User: The target is mouse TLD domain-containing protein 2 (Tldc2): MEDTLSGEEGEEEEEEEPAPAPAPQDPVEPQLTEASQVLGASEIKQLSLHLPPRVTGHPWSLVFCTSRDGFSLRRLYRQMEGHSGPVLLLLRDQDGQMFGAFSSSAIRLSKGFYGTGETFLFSFSPQLKVFKWTGHNSFFVKGDLDSLMMGSGSGQFGLWLDGDLYHGGSYPCATFNNEVLARREQFCIKELEAWVLS

The starting nanobody, numbered sequentially along its chain, is: EVQLLESGGGEVQPGGSLRLSCAASGFTFSYYEIHWYRQAPGKQREWVSTIHSGGSTQYAESVKGRFTISRDNAKNTLYLQMSSLRAEDTAVYYCAVDEMDSSGKWWGYWGQGTLVTVKP

The two are predicted to dock like this:
Amino acid sequence: MEDTLSGEEGEEEEEEEPAPAPAPQDPVEPQLTEASQVLGASEIKQLSLHLPPRVTGHPWSLVFCTSRDGFSLRRLYRQMEGHSGPVLLLLRDQDGQMFGAFSSSAIRLSKGFYGTGETFLFSFSPQLKVFKWTGHNSFFVKGDLDSLMMGSGSGQFGLWLDGDLYHGGSYPCATFNNEVLARREQFCIKELEAWVLS
Amino acid sequence: EVQLLESGGGEVQPGGSLRLSCAASGFTFSYYEIHWYRQAPGKQREWVSTIHSGGSTQYAESVKGRFTISRDNAKNTLYLQMSSLRAEDTAVYYCAVDEMDSSGKWWGYWGQGTLVTVKP
């Protein structure tokens, strides 16, 4: 039995000086452990405003990139072992388009779709567009040995990556009601980066 | 036991050529993508090239057009034909494979490396 009720201790009422003028608002600036080859500082800042609050203040750690680690989905899965996420996938294609996804959890092999509604797709053209969960289904992320899929409905994927991490596709899907993320539905990857935000 | 044994490194003049080999054993070579990496003194190991089990190839931008990766599945051997070599290609070259065991766990295997020196 608690011997204390939720009572406020009597407290001295302070005559408060007017609050000081607010300091200029500092922009939210994520700390990256190294420079991105896909996004510049402006794009990183814009994208960070859409991340869930639970990643605020955590640095972005690069765990995989195609130029360092090779064009291989299997190597991406291997580099993700030991990480629980969340993950940003940042892509630049051969046409220079920048797009990608935020995954609520690490990228891994899976029997079916996993993740939460924090997951979203995004593109720059050149303005940032964020495609958040519609609530129509829960098809967030699925990792097969030779493909990675994010977002689904009617047999199409919001973002699809081949096992070679060179070929990919994007279609509108029910999960995110997204536009095609690249210039065309089929794209070839110039650089892919996976960042862990925990 | 997976083994990867590189050979073919040596000294070469700028503009020269070398062919590296990687003899593989202990796994079904034809089922796996195989990679070349390199590491220059004082630098991080960097990816050079990959050949996938289906035969598609990818190259780092720094070597594209000068290096050719290939494989001979009958000999369980990976190759890297290097041409138009430059001083910045000086490094220890490694072949590597990632193998997934029956429980779904990944294992990375690397060779001991072969040194390529391009004299300035």

Model: All structures and outcomes here come from computational prediction, and none from an experiment.

User: What does W106K, in the binder's CDR3, do?

Model: W106K ranks lower than the start, which stays the running best. Trp106 lies against the target's Arg74, Tyr77, Arg78, Glu81 and Leu145, and its backbone hydrogen-bonds to Glu81. Lysine yields no reliable binding geometry, perhaps because it brings positive charge close to the arginines.

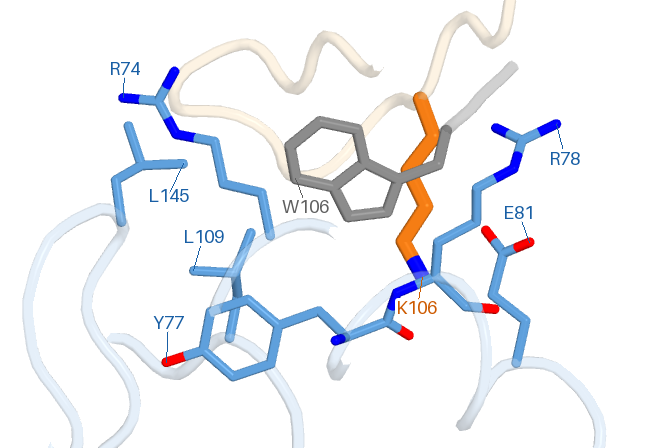
W106K beside target Arg74, Tyr77, Arg78 and Glu81, with the old side chain gray, the new one orange and target residues blue. Throughout, dashed lines are the polar contacts of just the one model drawn; the text goes by what most predictions agree on, which may be fewer bonds.

User: What about H52R, in CDR2?

Model: H52R is predicted to be neutral and is not kept. His52 hydrogen-bonds to the backbone of target Phe71 and rests against Asp164. Arginine keeps the Asp164 contact, bonds to the Gly163 backbone instead and forms a salt bridge with Asp146. It also approaches target Arg74, where repulsion may cancel any gain.

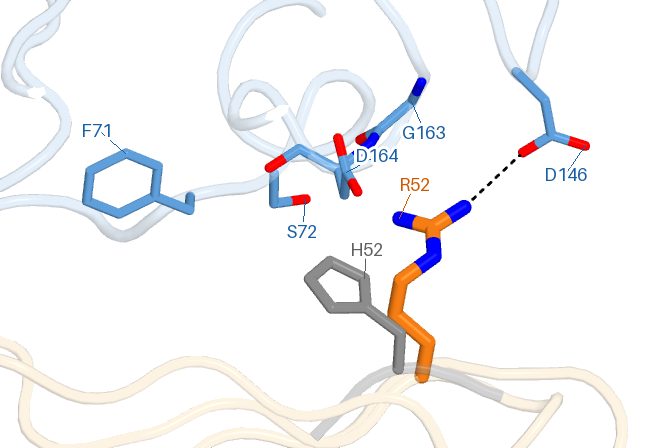
H52R with target Phe71, Asp146, Gly163 and Asp164.

User: And H52F?

Model: H52F ranks about level with the start, so histidine stays. Phenylalanine still meets target Asp164, but its ring cannot hydrogen-bond to Phe71. Elsewhere, binder Trp106 loses touch with target Tyr77 and Leu145. The contacts do not explain why these losses cost so little.

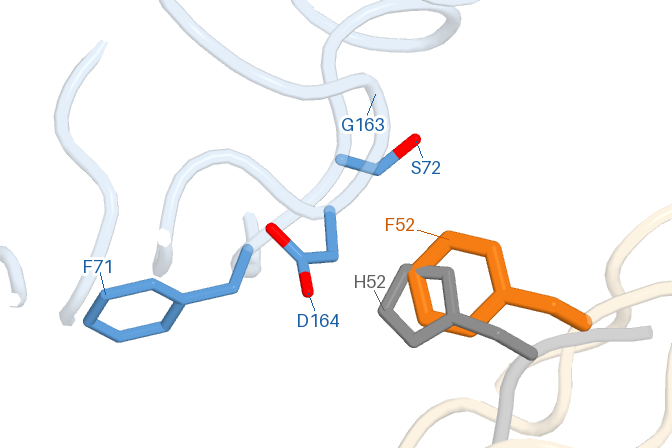
H52F with target Phe71, Ser72, Gly163 and Asp164.

User: How does H52Y fare?

Model: H52Y gives a better predicted binder and becomes the running best. Tyrosine sits against target Asp164 and hydrogen-bonds to the backbones of Phe71 and Asp164, although binder Gln58 no longer leans on Phe71. An aromatic ring with a polar tip seems to suit these target loops, offering bonds that phenylalanine cannot make without bringing arginine's charge.

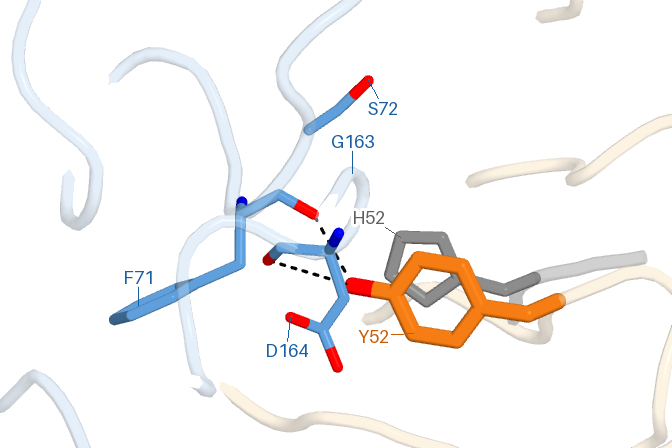
H52Y with target Phe71, Ser72, Gly163 and Asp164.

User: What happens with D98N, in CDR3?

Model: The calculation strongly disfavors D98N, and it is dropped. Asp98 forms salt bridges with Arg75 and Arg78 on a target helix. Asparagine is nearly the same size but uncharged, and the complex can no longer be placed with confidence, which suggests that the charge matters.

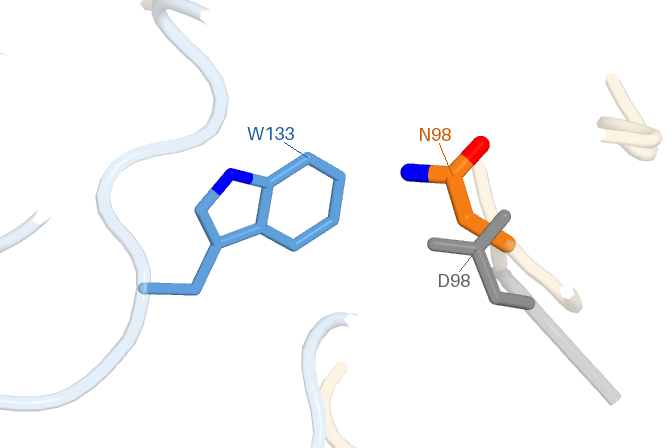
D98N, with the old binder overlaid on the new pose and target Trp133 drawn.

User: And D98Q, at the same position?

Model: D98Q ranks far lower than the running best, so Asp98 stays. No dependable pose emerges here either. A longer neutral amide apparently cannot replace a carboxylate beside the target's arginines.

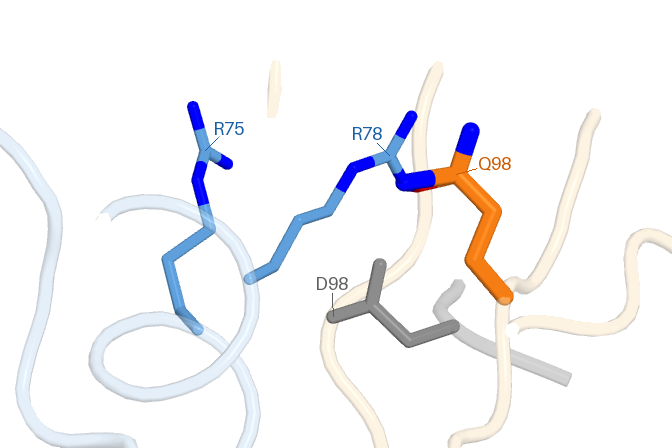
D98Q with target Arg75 and Arg78.

User: What does W106I do?

Model: W106I outperforms the running best in silico by a wide margin and is carried forward with Tyr52. In this background, tryptophan contacts target Arg74, Arg78 and Leu145. Isoleucine keeps the arginine contacts and trades Leu145 for Tyr77 and Leu109. A compact, branched hydrophobic group probably fits this patch better than a broad indole or a charged lysine.

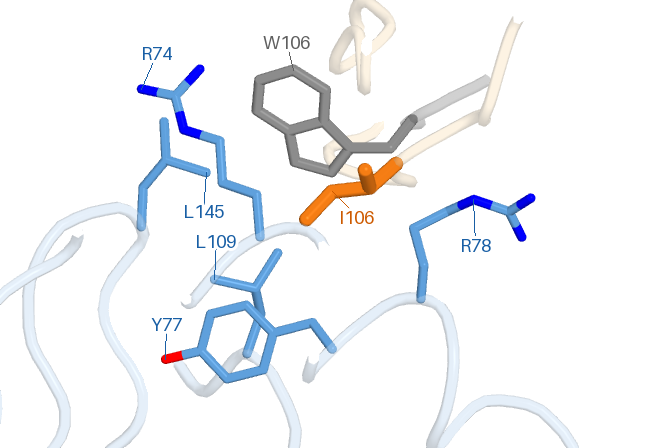
W106I with target Arg74, Tyr77, Arg78, Leu109 and Leu145.

User: What about Y52G in CDR2 together with W107D in CDR3?

Model: This pair makes a much poorer predicted binder and is discarded. The nanobody adopts a different pose. Tyr52's hydrogen bonds to the target backbone vanish, and Gly52 only grazes Leu145 and Asp146. Binder Trp107 brushes target Arg78, whereas Asp107 lies against Phe139. Losing the tyrosine ring is a plausible cause, but this step does not separate the mutations.

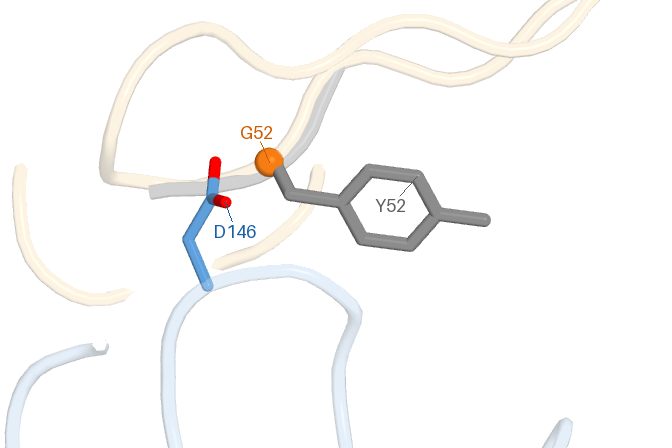
Y52G, with the old binder overlaid on the new pose and target Asp146 drawn.

User: How do Y32W in CDR1 and G108W in CDR3 do together?

Model: They are predicted to be strongly deleterious, and neither is kept. Both sit at the edge of the interface, Tyr32 just reaching target Arg74 and Gly108 just reaching Arg78. With the tryptophans, the binding geometry becomes uncertain. There may be too little room for the added bulk, though either mutation could be responsible.

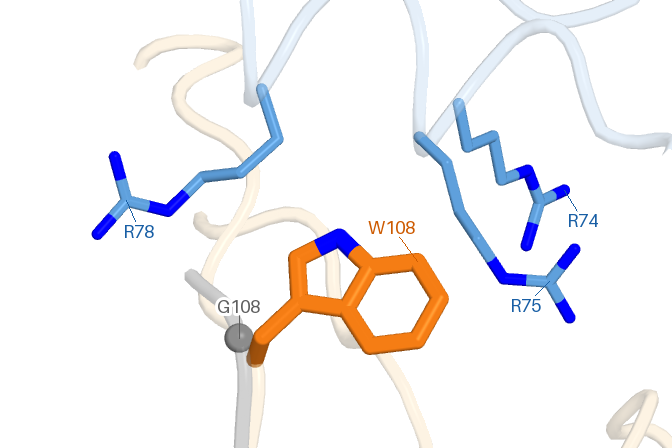
G108W with target Arg74, Arg75 and Arg78.

User: And Q58V, in CDR2, combined with G108W?

Model: The combination underperforms badly in silico, leaving the running best unchanged. Gln58 rests against target Tyr166 and Gly108 skims Arg78, while the variant has no trustworthy pose to compare. Sharing G108W with the previous step makes that mutation a suspect, but it is not tested alone.

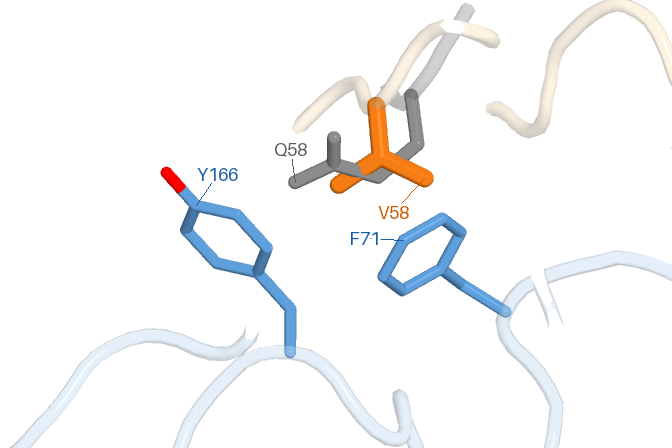
Q58V with target Phe71 and Tyr166.

User: What about Q58N with G108S?

Model: This pair is favored by the calculation, and both mutations join the running best. The shorter Asn58 gives up close packing against target Tyr166 and makes only glancing contact with it and Phe71. Ser108 lightly touches target Arg75 as well as Arg78, and binder Asp98 stops packing against Arg78. Small polar side chains seem acceptable here, but the contacts do not explain the gain, and neither mutation can be credited alone.

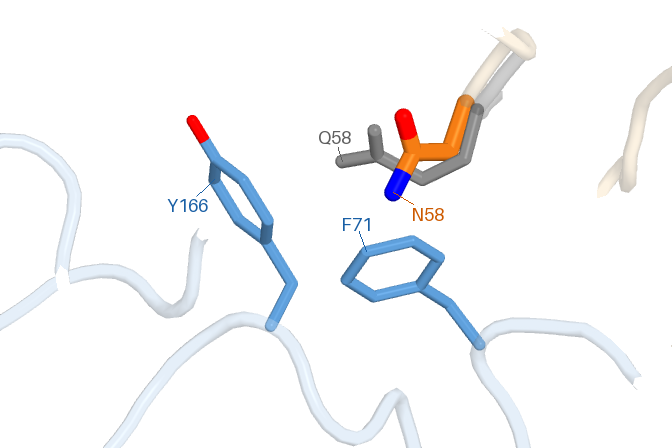
Q58N with target Phe71 and Tyr166.

User: What does D98W do?

Model: D98W ranks far lower and is rejected. In the running best, Asp98 nestles against target Arg75 and forms a salt bridge with it. Tryptophan removes the charge, adds bulk and leaves the pose unresolved. Since the smaller amides also fare badly, lost charge is the simplest shared explanation.

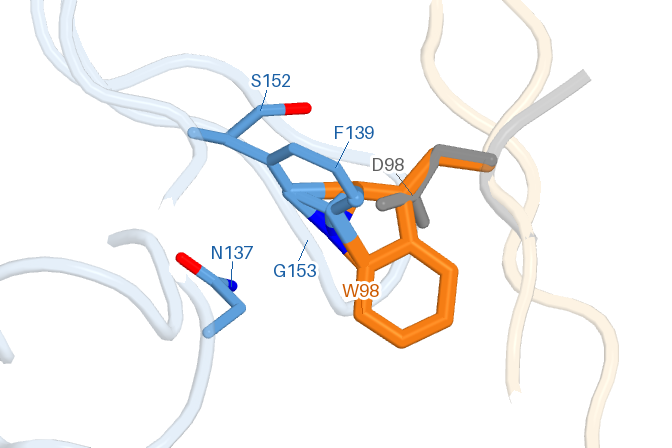
D98W, with the old binder overlaid on the new pose and target Asn137, Phe139, Ser152 and Gly153 drawn.

User: How about W107Q, in CDR3?

Model: W107Q leaves the ranking essentially unchanged and is not carried forward. Tryptophan and glutamine alike make only faint contact with target Arg78. Neighboring Ser108 gains packing and a hydrogen bond with that arginine, without clear benefit. The large ring at binder position 107 appears dispensable.

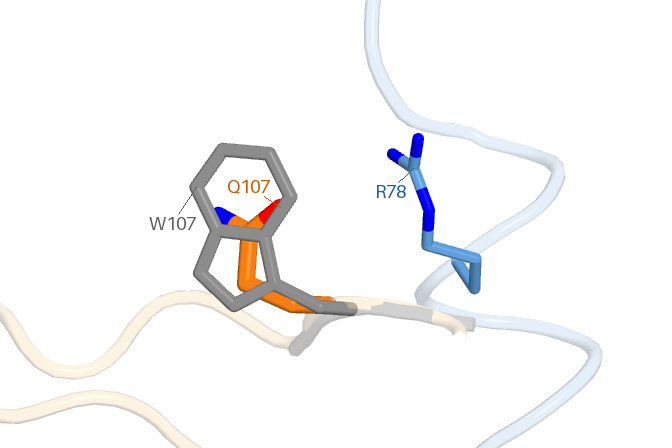
W107Q with target Arg78.

User: And Y52H together with I106M?

Model: The result is a far poorer predicted binder, so Tyr52 and Ile106 stay. Histidine keeps tyrosine's contacts with target Phe71 and Asp164. Methionine keeps isoleucine's with Arg74, Tyr77 and Leu109, adds Arg78, and hydrogen-bonds through its backbone to Glu81. Binder Tyr31 and Glu33 gain contacts with target Arg74, as does Asn58 with Phe71.

The losses fall in the binder's framework: Trp47 loses its backbone hydrogen bond to target Arg68, Tyr37 its packing against Asp69, and Trp110 its packing against Arg75. These may outweigh the gains. Histidine already ranks below tyrosine in an earlier background, but methionine's share of the drop is unknown.

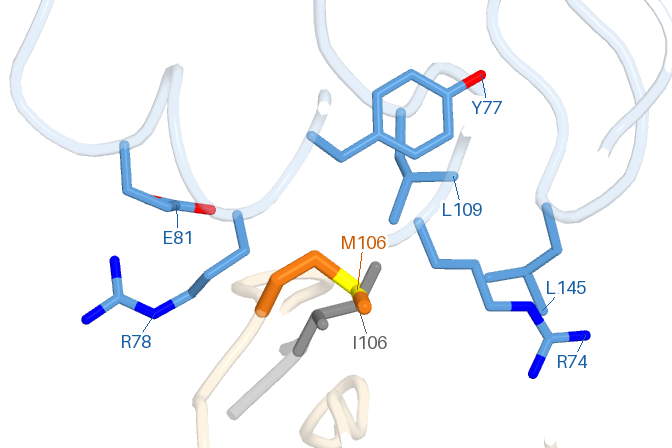
I106M with target Arg74, Tyr77, Arg78, Glu81 and Leu109.

User: Which design is best overall?

Model: The one carrying H52Y, Q58N, W106I and G108S, which ranks far higher than the start and has a confidently predicted interface. Its sequence is: EVQLLESGGGEVQPGGSLRLSCAASGFTFSYYEIHWYRQAPGKQREWVSTIYSGGSTNYAESVKGRFTISRDNAKNTLYLQMSSLRAEDTAVYYCAVDEMDSSGKIWSYWGQGTLVTVKP

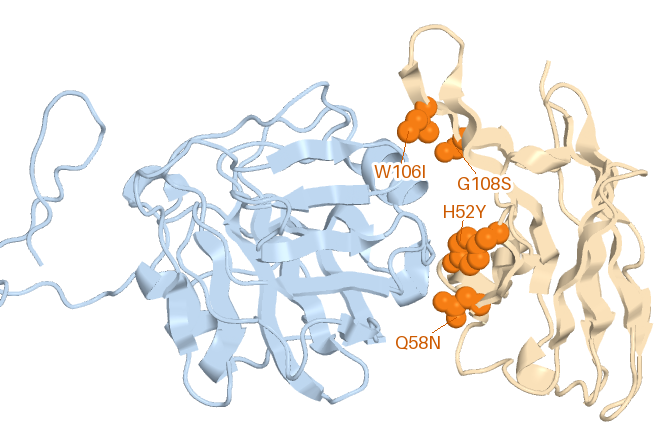
The whole final complex, with the target pale blue, the binder pale orange and side chains that differ from the start as orange spheres.

User: What does this target want from a binder?

Model: The predictions favor a binder that meets the target's arginine-rich helix with negative charge and compact hydrophobic packing. That means aspartate at binder position 98, paired with target Arg75, and isoleucine at 106, against Arg74, Tyr77 and Leu109. At 52 they favor tyrosine, which lies against target Asp164 and hydrogen-bonds to the Phe71 backbone. Small polar residues at 58 and 108 are favored as a pair, while 107 tolerates glutamine.

The modelled interface also draws on binder residues that these steps never vary. Glu33 hydrogen-bonds to target Ser72, and Met100 contacts Leu145. In the framework, Tyr37 bonds to target Asp69 and Arg75, Gln44 meets Arg68, Trp47 covers Gly70 and Phe71, and Trp110 leans on Arg75.

The predictions argue against removing the charge at 98, placing lysine at 106 or combining His52 with Met106. Less certainly, because the evidence comes from paired mutations, they also disfavor tryptophan at 108 and glycine at 52.